Side-chain replacements in a minibinder against a Tepidiforma protein associated with RNAse G/E

The surface this minibinder covers is mostly one helix of its target, a Tepidiforma protein associated with RNAse G/E, together with part of a nearby strand and a second helix. A tryptophan and leucines lie in the middle of the patch, with arginines around them.

Target sequence: MLNPVLVRKLKYDGSLRSAWPGDLIDARGDDWLIVFHDPERHQKQPPEPGEPRGFGIHTIGLREPLTVLHWFDELGRFLEAKCDAALPAALAGRTIDFVDLDLDVIVLPGGHHYIRDRDVFEARAAAMGYPHDVRRAAWCGILHALRMVRRGRFPFDGTPEALLGRELAARGPL

Starting binder sequence: SREERKEELARQIEEVEESGDVDKEILFALYMIHKEVYGPDSTLEELVDMMPPGLQELFEGVPTEDEVEDYFFGQ

Computed backbone of the complex, before any changes:
Amino acid sequence: MLNPVLVRKLKYDGSLRSAWPGDLIDARGDDWLIVFHDPERHQKQPPEPGEPRGFGIHTIGLREPLTVLHWFDELGRFLEAKCDAALPAALAGRTIDFVDLDLDVIVLPGGHHYIRDRDVFEARAAAMGYPHDVRRAAWCGILHALRMVRRGRFPFDGTPEALLGRELAARGPL
Amino acid sequence: SREERKEELARQIEEVEESGDVDKEILFALYMIHKEVYGPDSTLEELVDMMPPGLQELFEGVPTEDEVEDYFFGQ
């Protein structure tokens, strides 16, 4: 049974960066929602430059200032993960909103990872007036992402791969 | 409150020490959290002074903020 949702990425000023349909396929307590994005059914509007093409497993933080997107190719092979510093997401009806805070951690196959876009974060924090608690939350999200990756903790424990496999098996031929 | 934020930072440092996974990226993230909690004039030395003794050896020599940024972001 499909459980459709709309994932909206917002800027701190409330403006919409993107809206991305998906299926809500799992939850981990009150802490995380897991959304499946199928490139044939779920078109992001507008598309974001430089993003890989493929399936997405979106692990969205409801309490932590972190939202993680695993990208996979059409054969289910891991391409990269993007760990976004973000305000904790809000679910209202079928809509999941999160405020993107610009900083992210990129995770590549083989375990290489790095912090990205600090310059963008600093510029936007100044332009949009991120208060100290918001800037602290962004860096707390980055710290959590780094620790999750290094320790192989959820969602870097194989869970997104297993969930993708389940969803692909359920699609069946045609 | 600021007191709650200081307590949270102390817990984060303790968790990092317990894990043993300290590297330049984690140190930088902790340093940036520290700056937001204690203000822009905080230094890496002040962060090191808060850390358990086992982690203090990783911070021999106190780099400036610019040196940390150059090391981490590849200037």
């Amino acid at each position: 049974m499909l459980n459709p949702v709309l994932v909206r990425k917002l800027k701190y000023d409330g403006s919409l960066r993107s809206a991305w349909p998906g299926d809500l396929i799992d939850a981990r307590g009150d802490d995380w929602l897991i959304v499946f994005h199928d490139p044939e059914r779920h078109q992001k509007q507008p598309p974001e430059p430089g993003e890989p093409r493929g399936f997405g497993i979106h692990t969205i933080g409801l309490r932590e200032p972190l939202t993680v997107l695993h990208w996979f190719d059409e054969l289910g092979r891991f391409l990269e993960a993007k760990c976004d510093a973000a305000l904790p997401a809000a679910l209202a009806g079928r809509t999941i909103d999160f405020v993107d805070l610009d900083l992210d951690v990129i995770v590549l196959p083989g375990g290489h990872h790095y912090i990205r876009d600090r310059d963008v974060f600093e510029a936007r924090a100044a332009a949009m007036g991120y208060p100290h608690d918001v800037r602290r939350a962004a860096w707390c999200g980055i710290l959590h992402a780094l620790r999750m990756v290094r320790r192989g903790r959820f969602p870097f424990d194989g869970t997104p791969e297993a969930l993708l496999g389940r969803e692909l098996a359920a699609r069946g031929p045609l | 409150s600021r007191e709650e934020r200081k307590e949270e930072l102390a817990r984060q440092i303790e968790e990092v020490e317990e894990s043993g996974d300290v590297d330049k990226e984690i140190l930088f993230a902790l340093y940036m959290i520290h700056k937001e909690v204690y203000g822009p004039d905080s230094t890496l030395e002040e962060l090191v002074d808060m850390m358990p003794p086992g982690l203090q050896e990783l911070f021999e020599g106190v780099p400036t903020e610019d040196e940390v940024e150059d090391y981490f972001f590849g200037q």

Nothing here rests on measured binding, as every structure and outcome is a prediction. The binder has 75 residues, so any residue numbered above 100 belongs to the target. Each step is made on the best design so far and compared with it.

Q: What does Arg5Glu do in the binder's first helix?

A: Computed binding goes up, and the replacement is kept. Arg5 pairs with the target's Asp133 but also sits near Arg136, another positive charge. Glu5 forms a salt bridge with Arg136 and a hydrogen bond to His132, so the gain probably comes from turning repulsion into attraction.

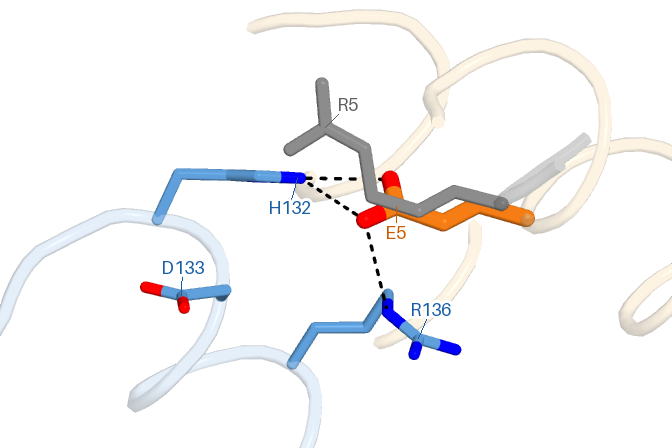
Arg5Glu beside His132, Asp133 and Arg136, with the old side chain gray, the new one orange and target residues blue. Throughout, dashed lines are the polar contacts of just the one model drawn; the text follows the consensus of the predictions, so the two can differ.

Q: How does the binder fare with Glu15Pro/Ile26Phe/Glu69Leu?

A: It is expected to be a much weaker binder. No reliable binding geometry emerges, so the new contacts are unknown. Proline may disrupt the first helix, phenylalanine may crowd the place of Ile26 against Leu143, Leu146 and Arg150, and leucine cannot keep the salt bridge from Glu69 to Arg118.

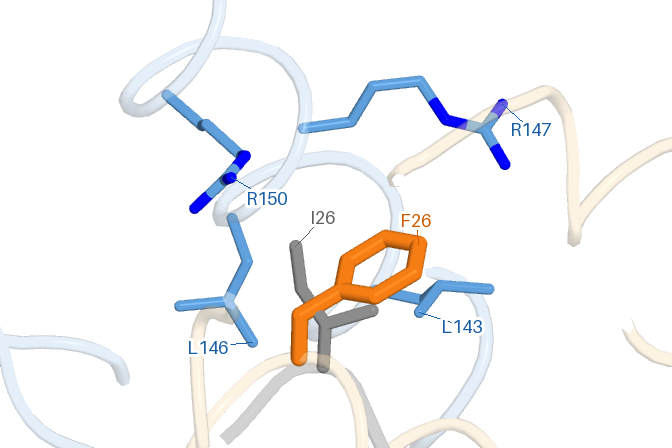
Ile26Phe with the target's Leu143, Leu146, Arg147 and Arg150.

Q: What comes of Ile26Glu/Ala29Val/Met32Gln in the second helix?

A: Computed binding is about the same, and the set is not kept. Glu26 gives up Leu146 but forms salt bridges with Arg147 and Arg150. Val29 reaches beyond Leu143 to Trp139 and Ile142, while Gln32 lies against Trp139 as methionine does. Gains and losses may cancel.

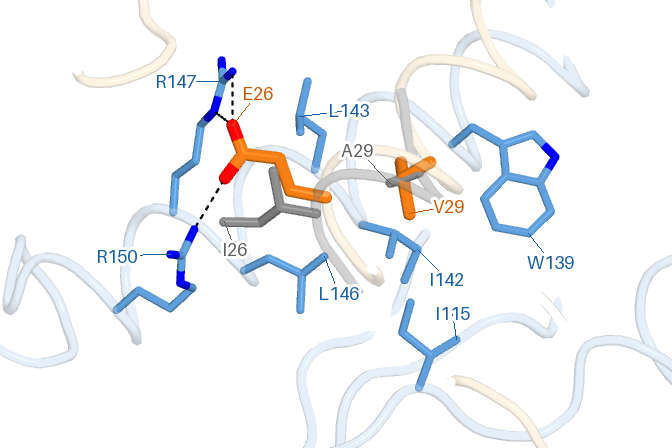
Ile26Glu and Ala29Val with target residues including Trp139, Leu143, Arg147 and Arg150.

Q: And Gly20Asp/Ala29Val/Val37Thr?

A: Computed binding goes down sharply. Val29 adds contact with Trp139, position 37 stays marginal, and neither residue at loop position 20 holds the target. Elsewhere, Arg2 and Glu5 lose contacts with His132. Since Val29 is tolerated in the previous step, the cause may lie within the binder, whose loop could need the flexibility of glycine.

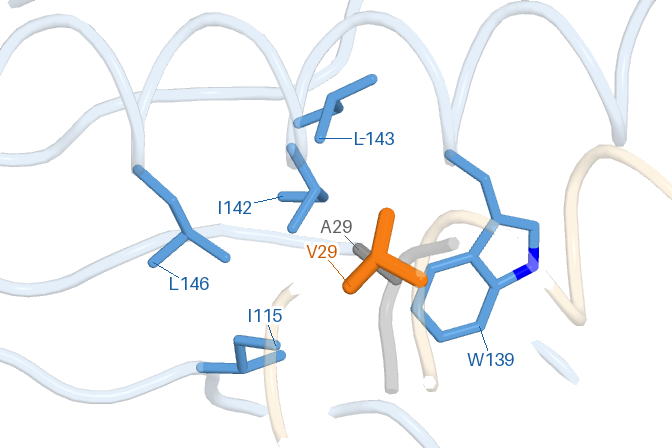
Ala29Val with target residues including Trp139, Ile142 and Leu143.

Q: What is the effect of Ser19Ala, at the end of the first helix?

A: Computed binding hardly moves, so serine stays. Ser19 rests against Arg151, whereas alanine only grazes Arg147 and Arg151. The serine hydroxyl appears to contribute little.

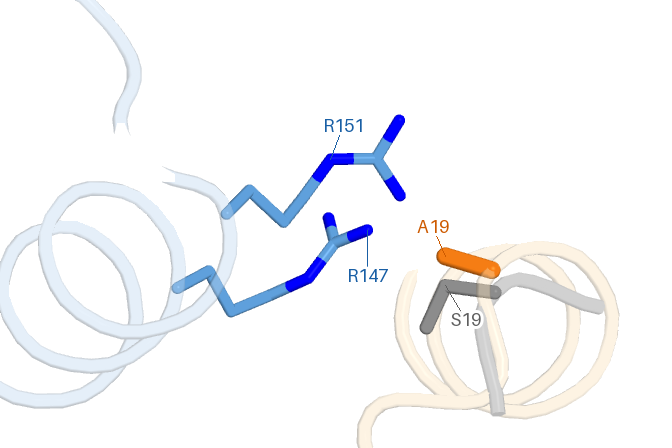
Ser19Ala with the target's Arg147 and Arg151.

Q: What follows from Ile26Met/Ile33Leu/Glu36Ala, along the second helix?

A: This is expected to be a stronger binder, and all three replacements are carried forward. Met26 keeps Leu146 and Arg150 but leaves Leu143. Leu33 keeps Trp139 and Cys140 and trades Leu143 for Arg136. Ala36 gives up a salt bridge to Arg135 while holding a backbone hydrogen bond to His132. The new residues all suit a helix and may seat it better, though none can be credited alone.

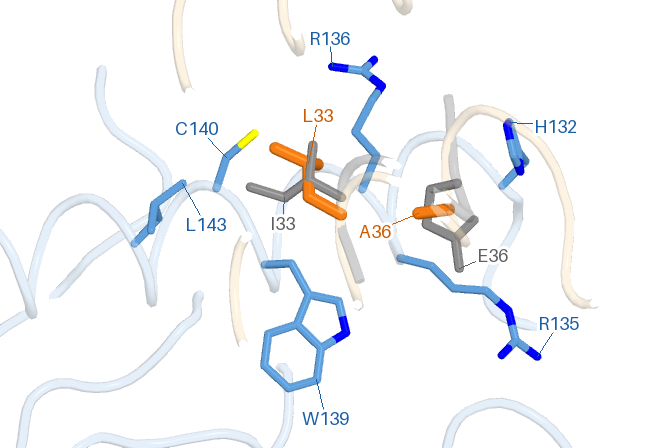
Ile33Leu and Glu36Ala with target residues including Arg135, Arg136, Trp139 and Cys140.

Q: How does Val37Tyr, farther along that helix, compare?

A: Computed binding is essentially level, and valine is retained. Tyrosine lies against Arg136, which valine only brushes, but Glu5 and Gln12 lose contacts with the target. The larger ring seems to shift contacts around without net benefit.

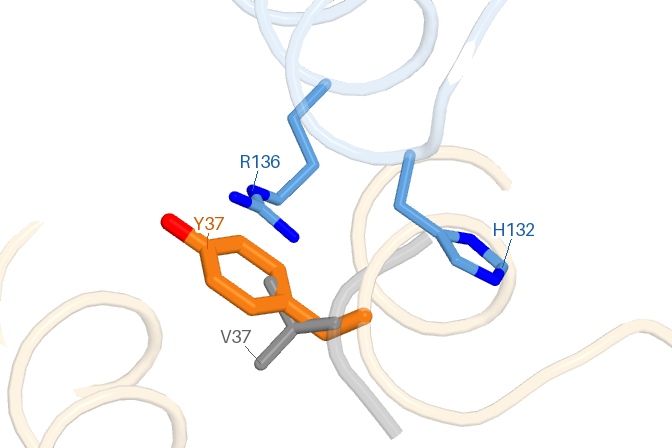
Val37Tyr with the target's His132 and Arg136.

Q: What happens with Leu33Gln?

A: Computed binding goes down a long way. Glutamine meets the same Arg136, Trp139 and Cys140 as leucine, but puts a polar amide in a largely nonpolar spot, probably shedding water without good hydrogen bonds in return. The binder's loop also loses links, from Asp21 to Arg150 and from Asp23 to His113.

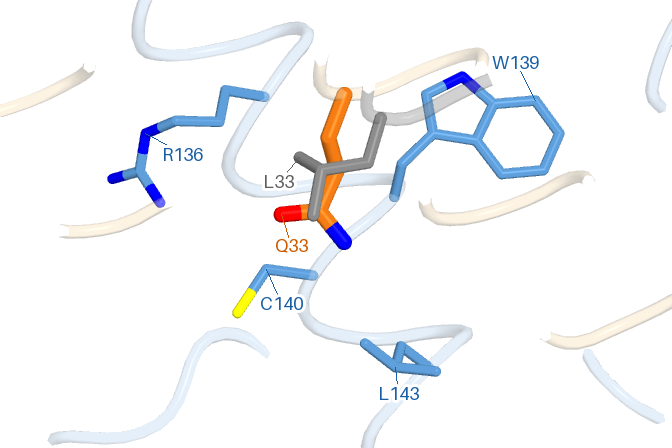
Leu33Gln with the target's Arg136, Trp139, Cys140 and Leu143.

Q: What about Ser19Asp?

A: Computed binding goes up, making this the best design so far. Where serine simply rests on Arg151, aspartate keeps that contact and adds a backbone hydrogen bond to it, plus salt bridges with Arg147 and Arg153. Alanine makes no difference here, so a negative charge among these arginines is the likely reason.

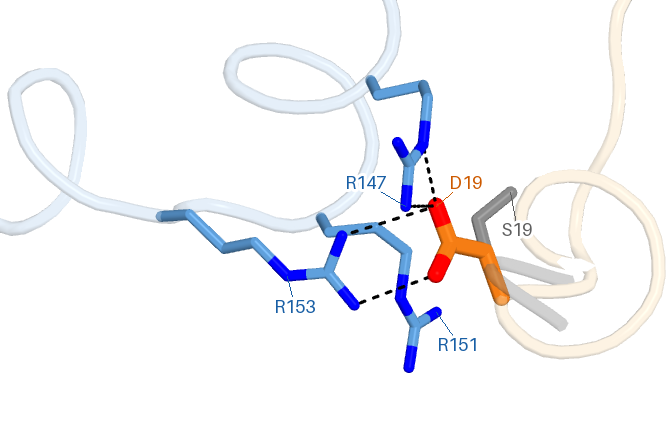
Ser19Asp with the target's Arg147, Arg151 and Arg153.

Q: How does the design respond to Ala36Trp?

A: A far weaker binder is expected. Alanine sits close against Arg135 and Arg136, while the tryptophan variant cannot be placed on the target with any certainty. The site accepts alanine and flexible glutamate, so it may lack room for a rigid double ring.

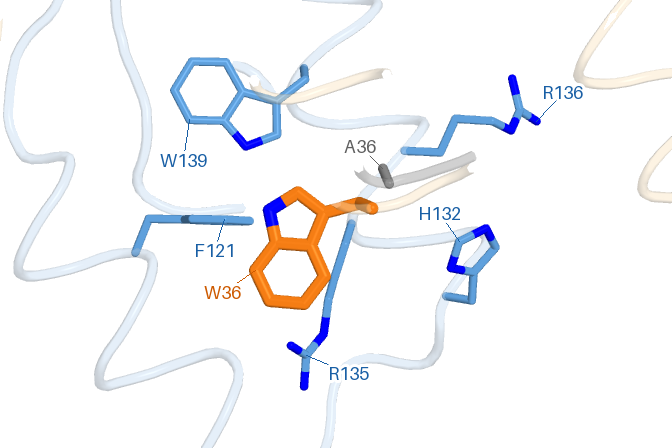
Ala36Trp with target residues including His132, Arg135, Arg136 and Trp139.

Q: Where does Arg2Glu/Met26Glu/Ala36Glu lead?

A: Computed binding goes down. Glu2 loses the hold of arginine on His132. Glu26 forms salt bridges with Arg147 and Arg151 but gives up methionine's packing against Leu146 and Arg150, and Glu36 regains the bridge to Arg135. Meanwhile Asp19 loses its bridge to Arg147, which suggests that neighboring acids compete for one partner.

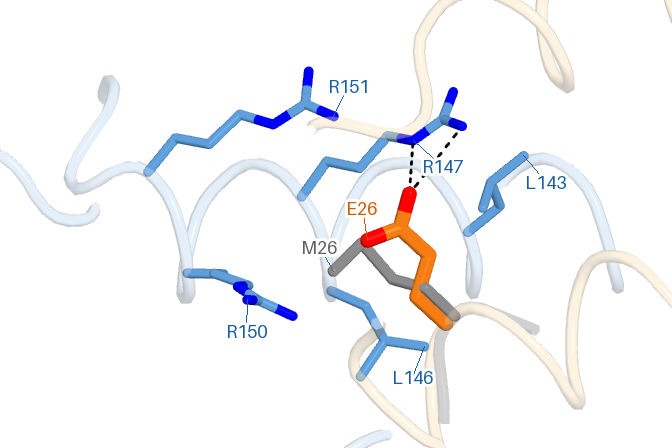
Met26Glu with the target's Leu143, Leu146, Arg147, Arg150 and Arg151.

Q: What does Asp23Pro do in the loop before the second helix?

A: Computed binding goes down steeply. Asp23 makes a hydrogen bond to His113 and a salt bridge with Arg150, linking the target's strand and helix. Proline still touches Arg150 but makes neither bond, and Glu25 slips off Ile115. The lost bonds, perhaps with a stiffened loop, probably account for the drop.

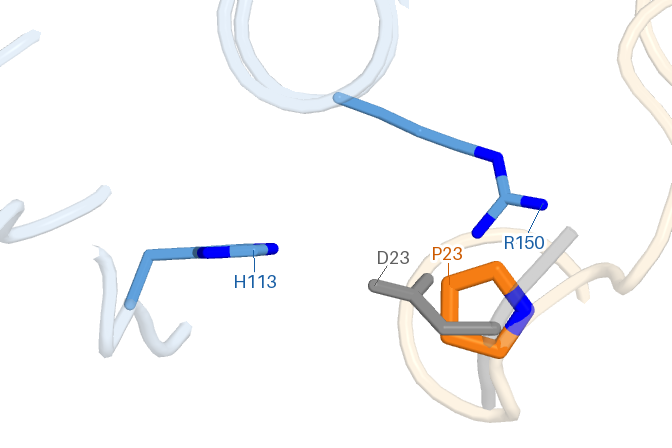
Asp23Pro with the target's His113 and Arg150.

Q: What is the result of Asp21Trp/Met32Trp/Leu33Asp?

A: The variant is expected to be a much weaker binder, and no trustworthy placement is found for it. Trp21 cannot keep aspartate's salt bridge with Arg150, Trp32 brings bulk where methionine meets Trp139, and Asp33 would put a charge in leucine's nonpolar site. The last echoes Leu33Gln, but any of them could contribute.

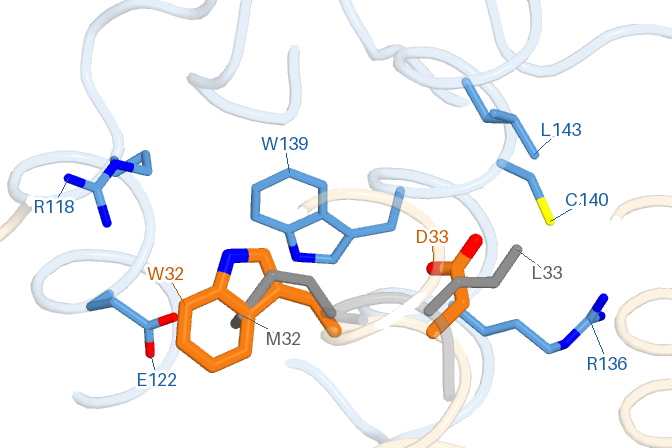
Leu33Asp and Met32Trp laid onto the earlier design's pose, near target residues including Arg118, Trp139, Cys140 and Leu143.

Q: How does Arg2Gln, near the start of the binder, turn out?

A: Computed binding stays about where it is, and arginine remains. Arg2 lies against His132 and hydrogen-bonds to it, while glutamine finds no lasting partner. That contact appears dispensable.

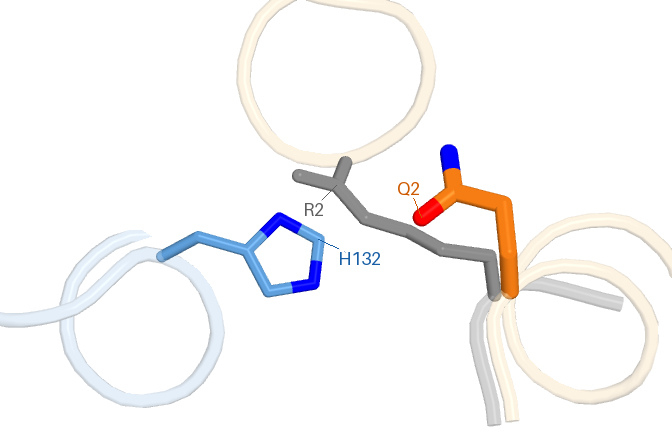
Arg2Gln with the target's His132.

Q: What do Gln12Leu/Met26Glu/Met32Gln do together?

A: Computed binding goes down by a wide margin. Leu12 settles on Leu143, which glutamine only skims, and Gln32 stays on Trp139. Glu26 keeps much of methionine's packing and pairs with Arg150, but Val16 loses Leu143 and Asp23 loses His113. Making both methionines polar may be costly. Yet Glu26 and Gln32 are tolerated earlier alongside Val29, so any such cost seems to depend on the surrounding residues.

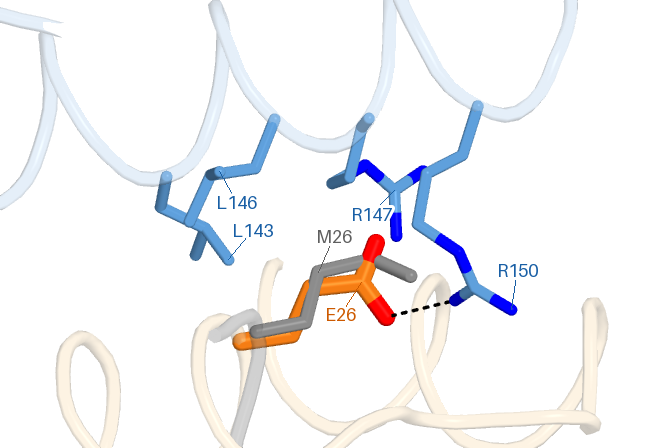
Met26Glu with the target's Leu143, Leu146, Arg147 and Arg150.

Q: And Arg2Asn?

A: There is no real change in computed binding, and the replacement is not adopted. Like glutamine, asparagine lets go of His132, again suggesting that position 2 carries little of the interface.

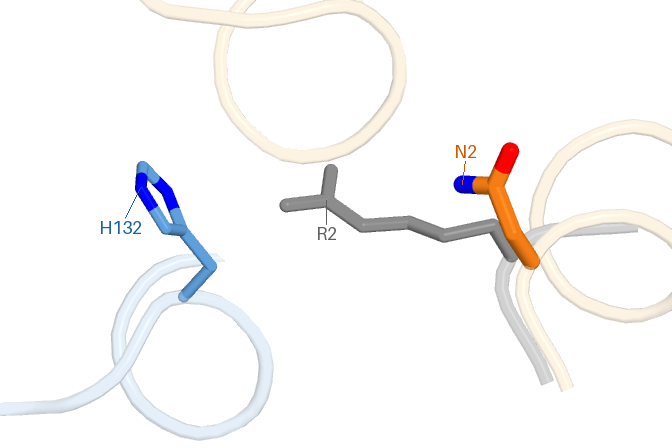
Arg2Asn with the target's His132.

Q: What does Gln12Leu do by itself?

A: Computed binding is much the same, so glutamine stays. Faint contacts with Cys140 and Leu143 give way to equally faint ones with His144 and Arg147, and Glu8 gains a salt bridge to Arg136. This points to Met26Glu/Met32Gln as the likelier source of the loss when the three are combined.

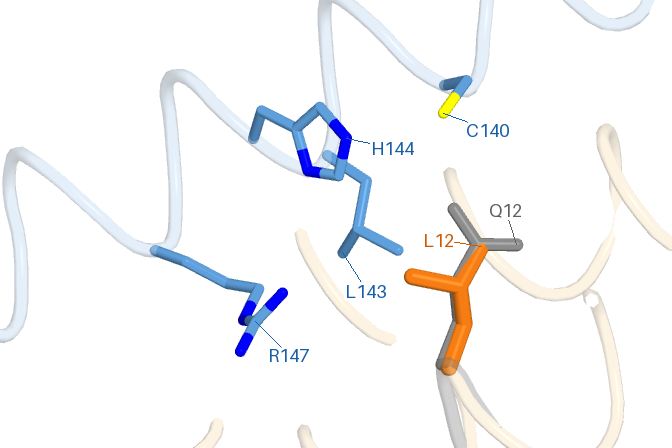
Gln12Leu with the target's Cys140, Leu143, His144 and Arg147.

The best design overall carries Arg5Glu/Ser19Asp/Ile26Met/Ile33Leu/Glu36Ala. It is expected to be a much stronger binder than the start, and its interface is predicted with confidence.

Final binder sequence: SREEEKEELARQIEEVEEDGDVDKEMLFALYMLHKAVYGPDSTLEELVDMMPPGLQELFEGVPTEDEVEDYFFGQ

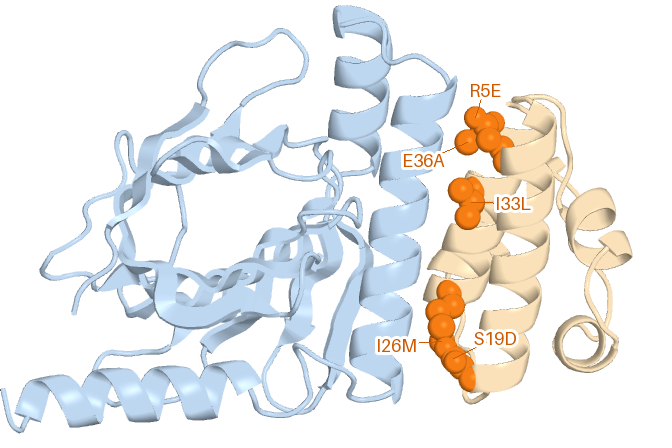
The whole final complex, with the target pale blue, the binder pale orange and side chains that differ from the start as orange spheres.

Against this target, the predictions favor a nonpolar helix face bordered by well-placed acids. The binder's Met26, Phe28, Ala29, Met32 and Leu33 cover the target's Trp139, Cys140, Leu143 and Leu146. The evidence is clearest for a hydrophobic side chain at position 33, and small alanine suits nearby position 36. Around this center, Glu5 pairs with Arg136, Asp19 with Arg147 and Arg153, and Asp21 and Asp23 with Arg150. Glu15 and Glu69 also meet arginines, though neither is tested alone. Positions 2, 12 and 37 are indifferent to the single replacements tried.

The predictions argue against a positive charge at position 5, a polar residue at 33, a bulky ring at 36 and proline at 23. Nor do they reward acids everywhere: glutamate at position 26 forms salt bridges in every variant that carries it, yet none of those variants improves computed binding. Negative charge is favored where it reaches an arginine at the rim and leaves the nonpolar center intact.